# Editing a minibinder against a cyanobacterial AIG2-like protein

The target is a gamma-glutamylcyclotransferase AIG2-like domain-containing protein from Cyanobacteriota, or possibly one domain of it: MQSINVFVYGTLKPDESNYFLCADRVISSKPAIVQAELYHLPFNYPAIVPGDARTYGYLLTFDDAAILEILDEYEQHEPEVIAPFGSDNDYARQEIEVFNLEGHALGSAWVYVMSLKQIDRLGGIRIPSGVWSKKDFTECQERDLNS

The starting design is a 72-residue minibinder: NEEIDRLMEKAEKLLDKIKEKGNIKDYSRMRRYFILIYIILREEGASEEGMEAVQEYFETADKEAQKILKAQ

In silico complex, binder last:
């Protein structure tokens, strides 16, 4: 068995709405940081762009690479249905260096990122804290950020 | 807009499929159609009320789909 590391920062985090997609396959979960800028998108979900800011999330470890097929299907990595419309509204999977909360390197993990062009098309809003939570972006919070 | 009507019809058909037998692929596709509708409306300069309406419709559909998927 070959272990797979995935960094999650949005709806796939423990205690978030879509964790159930992978929860029974997770063998380890650790708080972690990546160097990226975090954005809130309409429809109450986030995206990141690699960069100099800190994005907080979790390093999830899985025991089977098959998890990437499930996550790609959910994250819509290169779906043919979207291609006629510029196909950039989906996440792309790439590797990124991950750090613990003390700033020590934990190695590389898979992460889903979105281009800044697509974030702008969706009207994404920067989250300077680097922490996304669905509770923080209920209708009340989202309206305040748009003013 | 004919394209928005077409995409909405596709999203609604997928929600119906999910209600019968939910799977992650149909759910992912339904979300993508809503995202495309949002982008088109935004680029066409739709009113703030129109943008809020599509978000509310998406939220309702999304909650229903997630409930079904979690039950399976």
């Amino acid at each position: 068995m070959q272990s797979i590391n995935v960094f999650v920062y949005g709806t796939l985090k423990p205690d978030e709405s879509n964790y159930f997609l992978c929860a029974d396959r997770v063998i380890s979960s650790k708080p972690a940081i990546v160097q990226a800028e975090l954005y809130h998108l309409p429809f109450n979900y986030p995206a990141i762009v690699p960069g100099d800011a800190r994005t907080y999330g979790y390093l999830l470890t899985f025991d089977d690479a098959a998890i990437l097929e499930i996550l790609d299907e959910y994250e819509q990595h290169e779906p043919e249905v979207i291609a006629p419309f510029g196909s950039d509204n989906d996440y792309a999977r790439q590797e990124i260096e991950v750090f613990n909360l003390e700033g020590h390197a934990l190695g590389s993990a898979w992460v889903y990122v979105m281009s800044l062009k697509q974030i702008d098309r969706l009207g994404g809003i920067r989250i300077p804290s680097g922490v996304w939570s669905k509770k923080d972006f209920t209708e009340c919070q989202e309206r305040d950020l748009n003013s | 807009n004919e394209e928005i009507d077409r995409l909405m019809e596709k999203a609604e058909k997928l929600l119906d499929k999910i209600k019968e037998k939910g799977n992650i692929k149909d759910y992912s596709r339904m979300r993508r159609y809503f995202i495309l509708i949002y982008i088109i409306l935004r680029e066409e300069g739709a009113s703030e009320e129109g943008m809020e309406a599509v978000q509310e419709y998406f939220e309702t559909a999304d909650k229903e789909a997630q409930k079904i998927l979690k039950a399976q």

The binder meets the target with its second and third helices. The target offers nonpolar surface around Phe20, Leu21 and Tyr74, around Pro42, Phe43 and Leu122, and along a loop carrying Val81, Ile82 and Phe85.

Every structure and outcome here is a prediction, with no binding measurements behind it. Each trial edits the current lead, the best binder so far, and edits carry forward only when the result ranks higher.

## Tyrosine 33 to methionine

Tyr33, in the binder's second helix, rests against the target's Val81. Methionine here is predicted to be neutral, so the starting design stays. The new side chain finds no steady partner, suggesting that the Val81 contact contributes little.

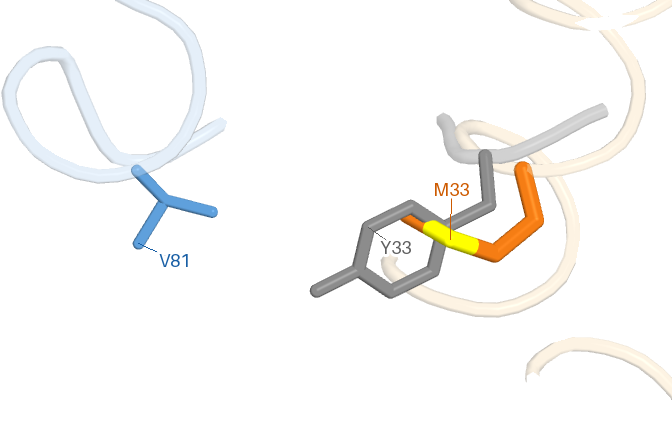
Tyrosine 33 to methionine beside target Val81, with the old side chain gray, the new one orange and the target blue. Dashes in these pictures mark polar contacts in a single prediction; the text counts only contacts that most of the models share.

## Tyrosine 38 to leucine

Tyr38, also in helix 2, lies against the target's Pro42, Phe43 and Leu122. The leucine variant ranks lower. It keeps the first two contacts but loses Leu122, probably because it lacks the ring's reach.

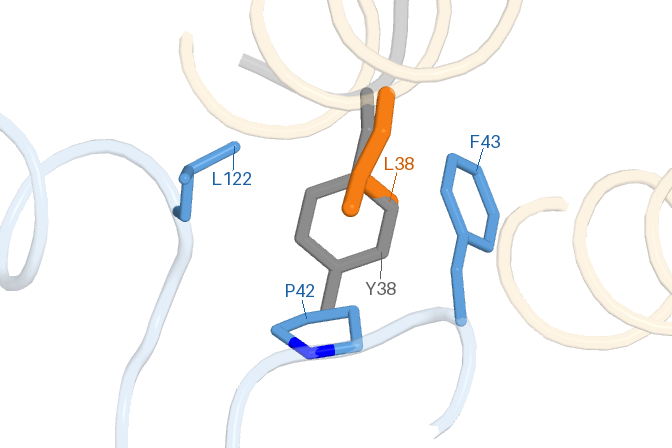
Tyrosine 38 to leucine, with target Pro42, Phe43 and Leu122.

## Isoleucine 35 to asparagine, alanine 53 to aspartate

Ile35 in helix 2 touches the target's Phe43, while Ala53 in helix 3 has no steady target contact. Together, the edits are predicted to be beneficial, and both enter the current lead.

Asn35 hydrogen-bonds to target Tyr45 and meets Leu122, while Asp53 finds no partner. The binder's Arg31 also gains a hydrogen bond and packing with target Tyr74. These polar contacts may explain the gain, though neither edit is tested alone.

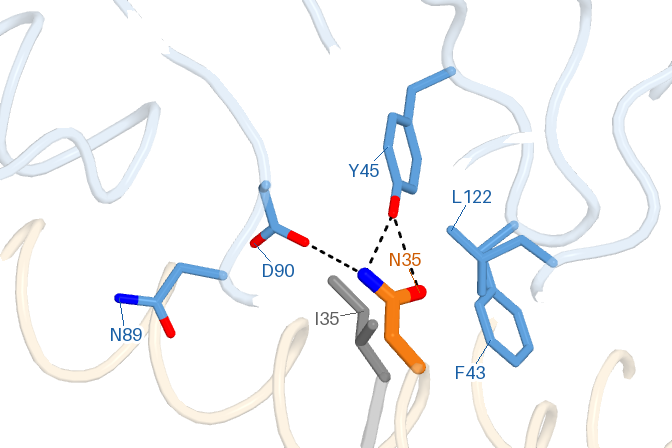
Isoleucine 35 to asparagine, with target Phe43, Tyr45, Asp90 and Leu122.

## Lysine 25 to isoleucine

Lys25 in helix 2 only grazes the target's Glu73. With isoleucine, the predicted effect is negative. Ile25 packs against target Glu73 and Tyr74, but the binder's Ile24, Tyr27 and Ser28 each lose a contact there. The branched side chain may crowd its neighbors.

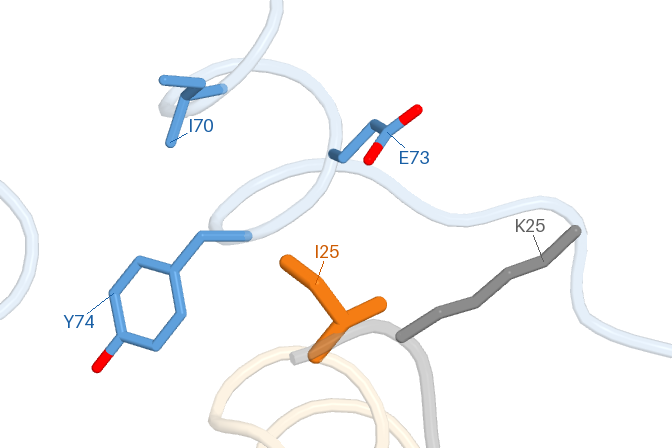
Lysine 25 to isoleucine, with target Ile70, Glu73 and Tyr74.

## Arginine 31 to histidine

Arg31 in helix 2 lies against the target's Tyr45 and Tyr74, hydrogen-bonding to the latter. The histidine variant is less likely to bind, by the model. His31 has no steady target contact and seems too short, a loss that new salt bridges from binder Lys25 and Arg29 to target Glu78 do not offset.

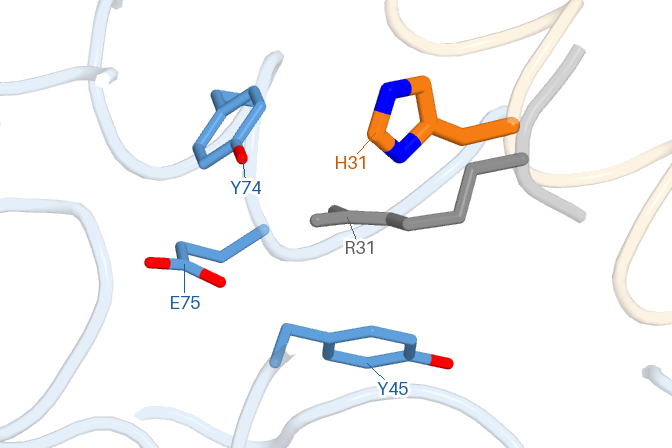
Arginine 31 to histidine, with target Tyr45 and Tyr74.

## Tyrosine 38 to arginine

The ring of Tyr38 spans the target's Pro42, Phe43 and Leu122. Arginine is predicted to be strongly deleterious. It still touches Pro42 and Phe43 but trades packing against Leu122 for a hydrogen bond to its backbone. A flexible, charged side chain probably covers this nonpolar patch poorly.

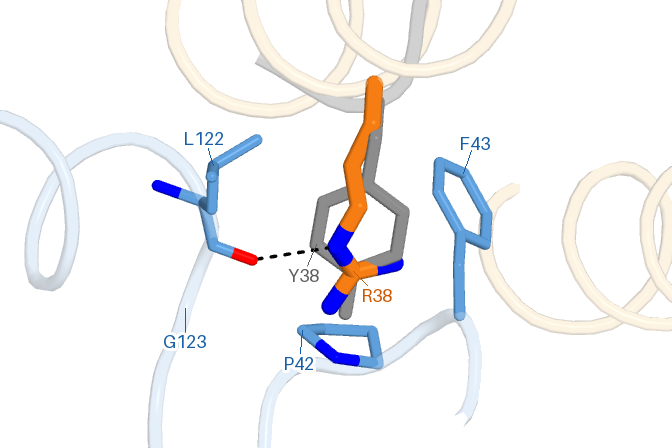
Tyrosine 38 to arginine, with target Pro42, Phe43 and Leu122.

## Glutamine 66 to arginine

Gln66 in helix 3 brushes the target's Ser17, Asn18, Phe20 and Lys134. The arginine variant ranks higher and becomes the current lead.

Arg66 settles against target Ser17 and Phe20, while binder Lys25 and Arg29 form salt bridges with target Glu78. These gains plausibly outweigh the positive charge now close to target Lys134.

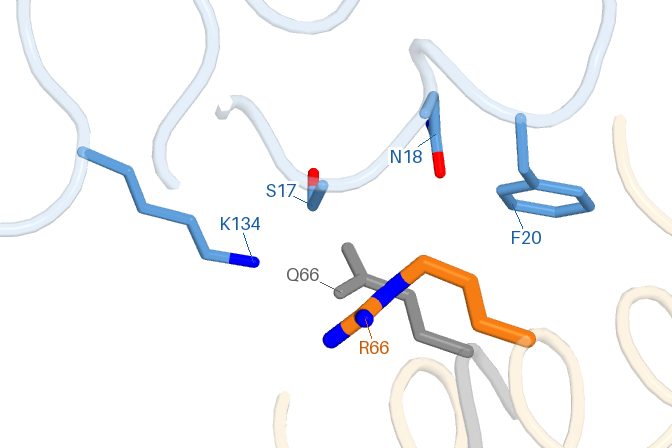
Glutamine 66 to arginine, with target Ser17, Phe20 and Lys134.

## Arginine 42 to glutamine, glutamate 52 to leucine

Arg42 in helix 2 hydrogen-bonds to the target's backbone at Asp120 and Arg121 and touches Gly123. The binder's Glu52, in helix 3, has no steady target contact. The predicted effect of the pair is strongly negative.

Gln42 only skims the target, and Leu52 stays unengaged. Losing the backbone bonds is a likely cause, but the two edits cannot be separated.

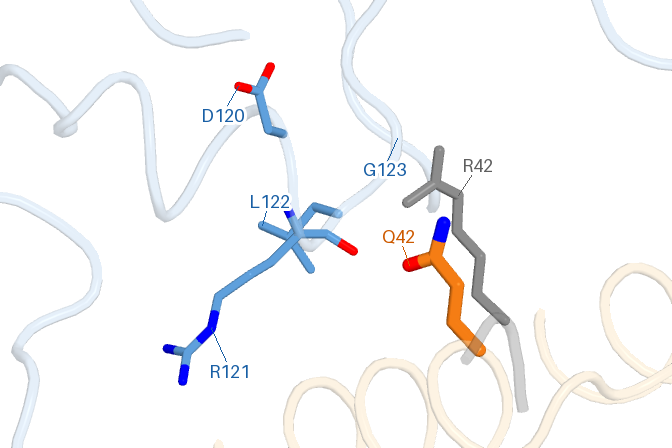
Arginine 42 to glutamine, with target Asp120, Arg121 and Gly123.

## Phenylalanine 34 to valine

Phe34 in helix 2 sits against the target's Phe43. With valine, the design ranks far lower. Val34 still touches Phe43, so the contacts alone do not explain the drop. The larger ring may fill space that valine leaves empty.

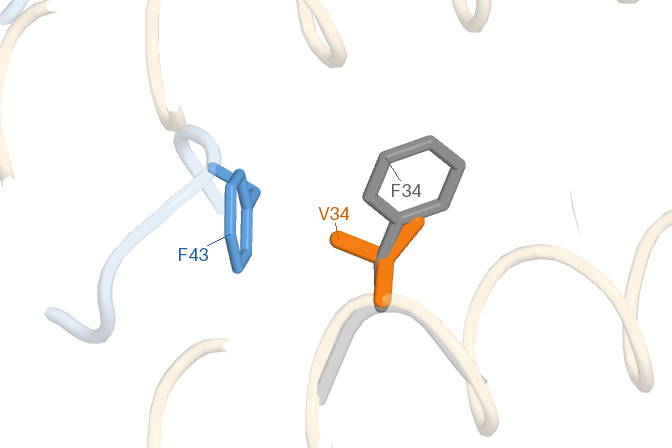
Phenylalanine 34 to valine, with target Phe43.

## Arginine 31 to valine

Arg31 now touches the target's Tyr45 and Tyr74, bonding to both the side chain and backbone of Tyr74. Valine is predicted to be deleterious. It hardly reaches Tyr45 and loses Tyr74, which suggests a need for length and hydrogen-bond donors.

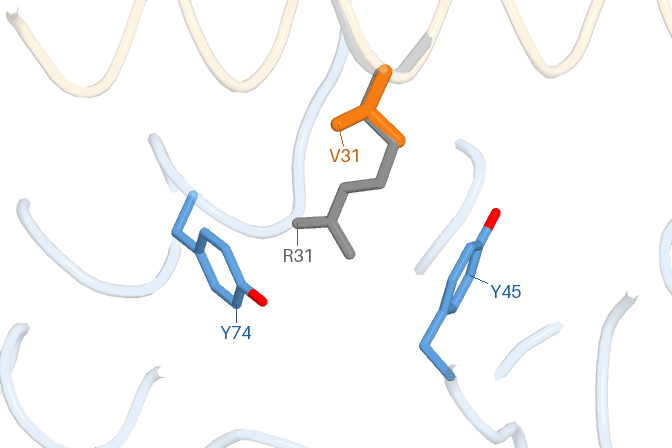
Arginine 31 to valine, with target Tyr45 and Tyr74.

## Tyrosine 27 to tryptophan

Tyr27 in helix 2 hydrogen-bonds to the target's Asn18 and leans on Tyr74. With tryptophan, the design is more likely to bind, by the model, and becomes the current lead.

Trp27 covers target Phe20, Leu21 and Tyr74, while binder Arg66 takes over the bond to Asn18. The broader ring probably suits this hydrophobic patch.

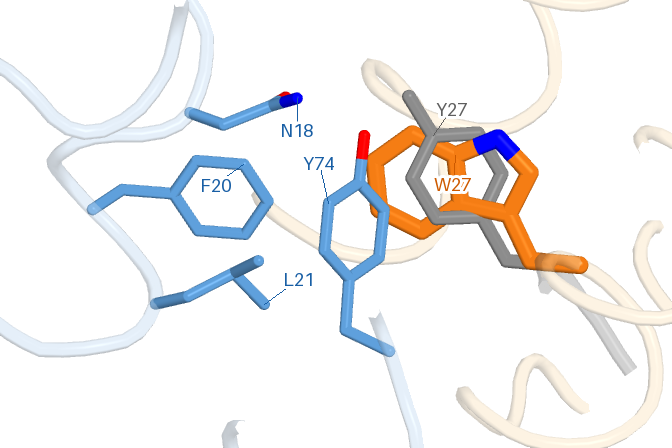
Tyrosine 27 to tryptophan, with target Asn18, Phe20, Leu21 and Tyr74.

## Phenylalanine 58 to methionine

Phe58 meets the target's Phe43 from helix 3. The methionine variant ranks lower. Met58 keeps that contact and its neighbors gain some, but binder Asn35 and Gln55 lose their hydrogen bonds to target Tyr45 and Pro42, respectively. The rigid ring may help hold this region in place.

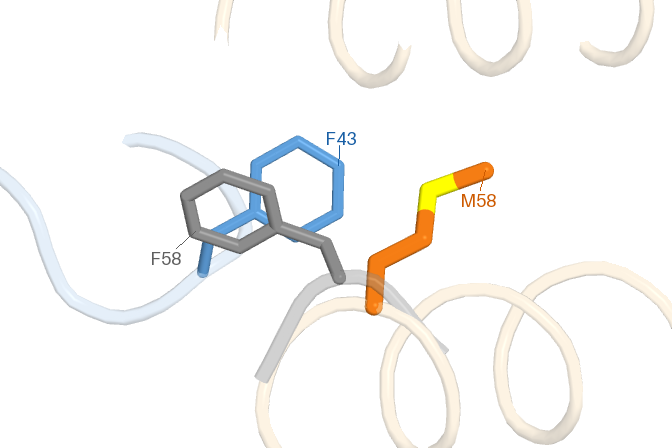
Phenylalanine 58 to methionine, with target Phe43.

## Arginine 32 to phenylalanine, leucine 69 to isoleucine

Arg32 in helix 2 hydrogen-bonds to the target's His77 and Gly86 backbone, and Leu69 in helix 3 touches target Phe20. The pair is predicted to be neutral and is not kept.

Phe32 nestles among target His77, Val81, Ile82, Phe85 and Ser87, while Ile69 retains Phe20. Added packing may roughly balance the lost hydrogen bonds.

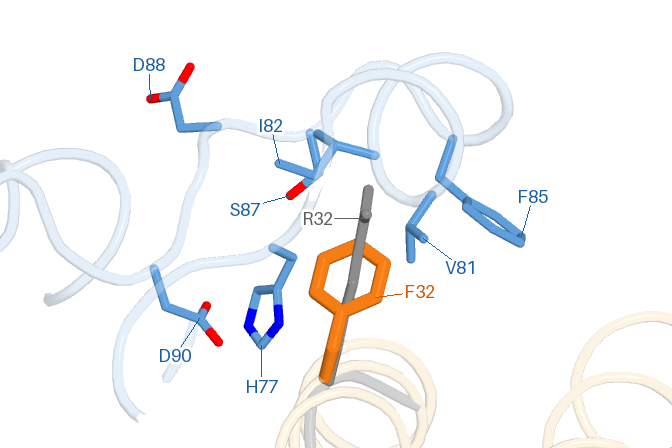
Arginine 32 to phenylalanine, with target His77, Val81, Ile82 and Phe85.

## Arginine 31 to tryptophan

In the current lead, Arg31 rests on the target's Tyr74 and bonds to its backbone. The tryptophan variant is much less likely to bind, by the model. Trp31 touches target Tyr45 instead, so bulk apparently cannot replace the hold on Tyr74.

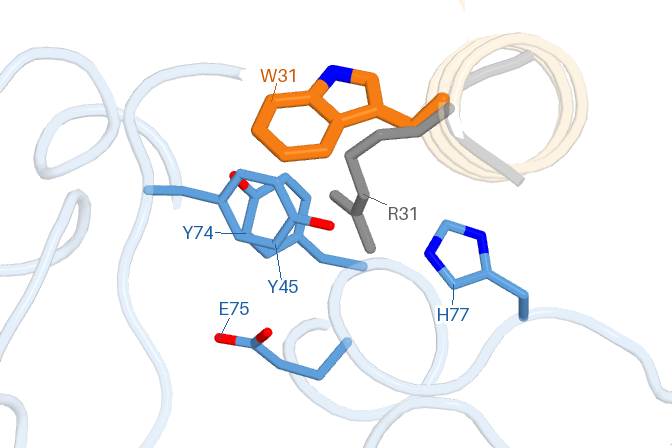
Arginine 31 to tryptophan, with target Tyr45 and Tyr74.

## Isoleucine 24 to glycine

Ile24 in helix 2 contacts the target's Leu21, Glu73 and Tyr74. The predicted effect of glycine is negative. Only a glancing contact with Glu73 remains. Removing the side chain probably costs packing and may also loosen the helix.

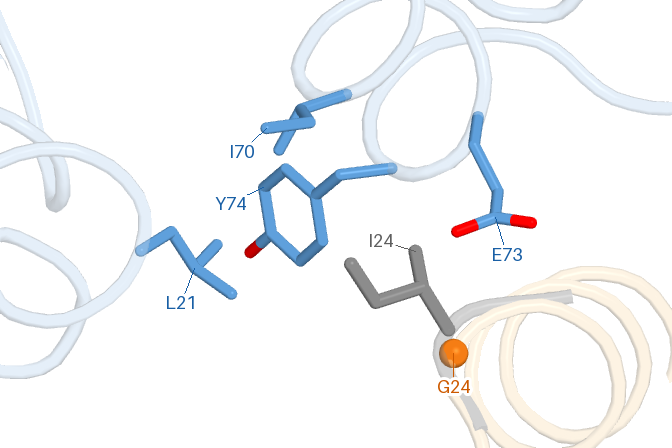
Isoleucine 24 to glycine, with target Leu21, Glu73 and Tyr74.

## Glutamine 55 to phenylalanine

Gln55 in helix 3 touches the target's Pro42 and Phe43 and hydrogen-bonds to the Pro42 backbone. Phenylalanine is predicted to be strongly deleterious. Its ring touches both residues but cannot make that bond, and binder Asn35 loses its bond to target Tyr45. These polar losses likely matter.

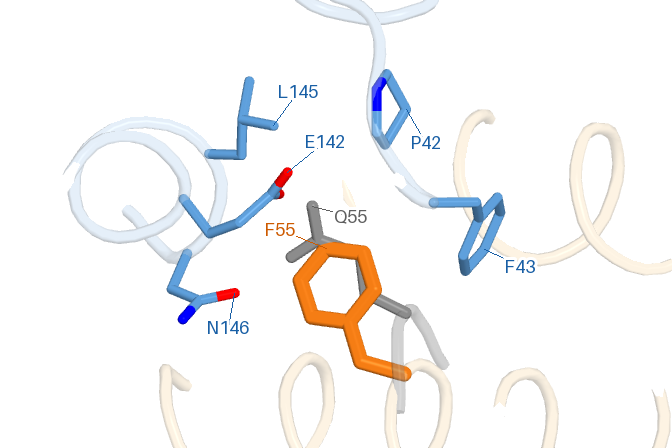
Glutamine 55 to phenylalanine, with target Pro42 and Phe43.

## Asparagine 35 to arginine, glutamine 55 to methionine

Asn35 now bonds to the target's Tyr45 and Asp90 and touches Phe43 and Leu122, while binder Gln55 holds target Pro42 and Phe43. The double variant ranks lower.

Arg35 keeps the packing and forms a salt bridge with Asp90, but loses Tyr45. Met55 touches only Pro42, without the backbone bond. Either edit could be responsible.

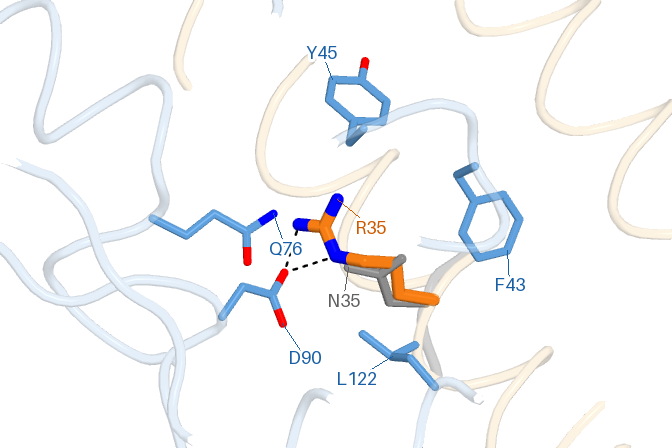
Asparagine 35 to arginine, with target Phe43, Tyr45, Asp90 and Leu122.

## Arginine 66 to glutamine, lysine 70 to alanine

Arg66 touches the target's Ser17 and Phe20, bonds to Asn18 and sits near Lys134. Binder Lys70, a turn along helix 3, also meets Phe20. The pair is predicted to be neutral and is not kept.

Both new residues still touch Phe20, and Gln66 bonds to the Ser17 backbone without repelling Lys134, which may make for an even trade.

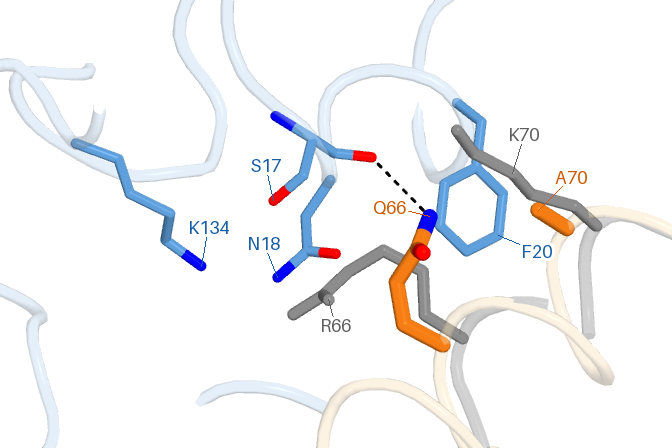
Arginine 66 to glutamine and lysine 70 to alanine, with target Ser17, Asn18, Phe20 and Lys134.

## The final design

The best design carries tyrosine 27 to tryptophan, isoleucine 35 to asparagine, alanine 53 to aspartate and glutamine 66 to arginine. It ranks far higher than the start, and its interface is confidently predicted.

Final sequence: NEEIDRLMEKAEKLLDKIKEKGNIKDWSRMRRYFNLIYIILREEGASEEGMEDVQEYFETADKEARKILKAQ

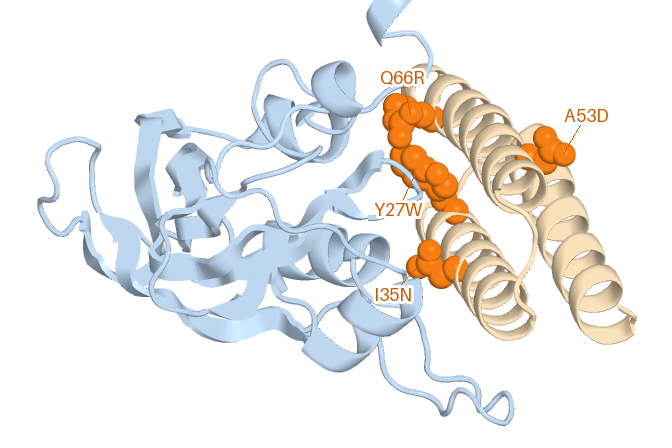
The final complex, with the target pale blue, the binder pale orange and the changed side chains as orange spheres.

## What this target wants from a binder

The predictions favor aromatic rings over the target's nonpolar patches. Binder Phe34, Tyr38 and Phe58 gather around target Phe43, and every nonaromatic replacement tried ranks lower. Around target Leu21 and Tyr74, they favor tryptophan at binder position 27, supported by Ile24.

They also favor well-placed hydrogen bonds: binder Arg31 to target Tyr74, and binder Gln55 to the target's Pro42 backbone. Binder Asn35 and Arg42 appear to play similar roles, though their evidence comes from paired edits. Arginine helps at position 66, yet glutamine does about as well alongside Ala70. Position 33 tolerates methionine, and positions 32 and 69 tolerate the pair tried.

The predictions argue against isoleucine at 25, glycine at 24, and replacing Arg31 or Gln55 with a bulky ring. Extra hydrophobic contact seems a poor trade when it disturbs these anchors.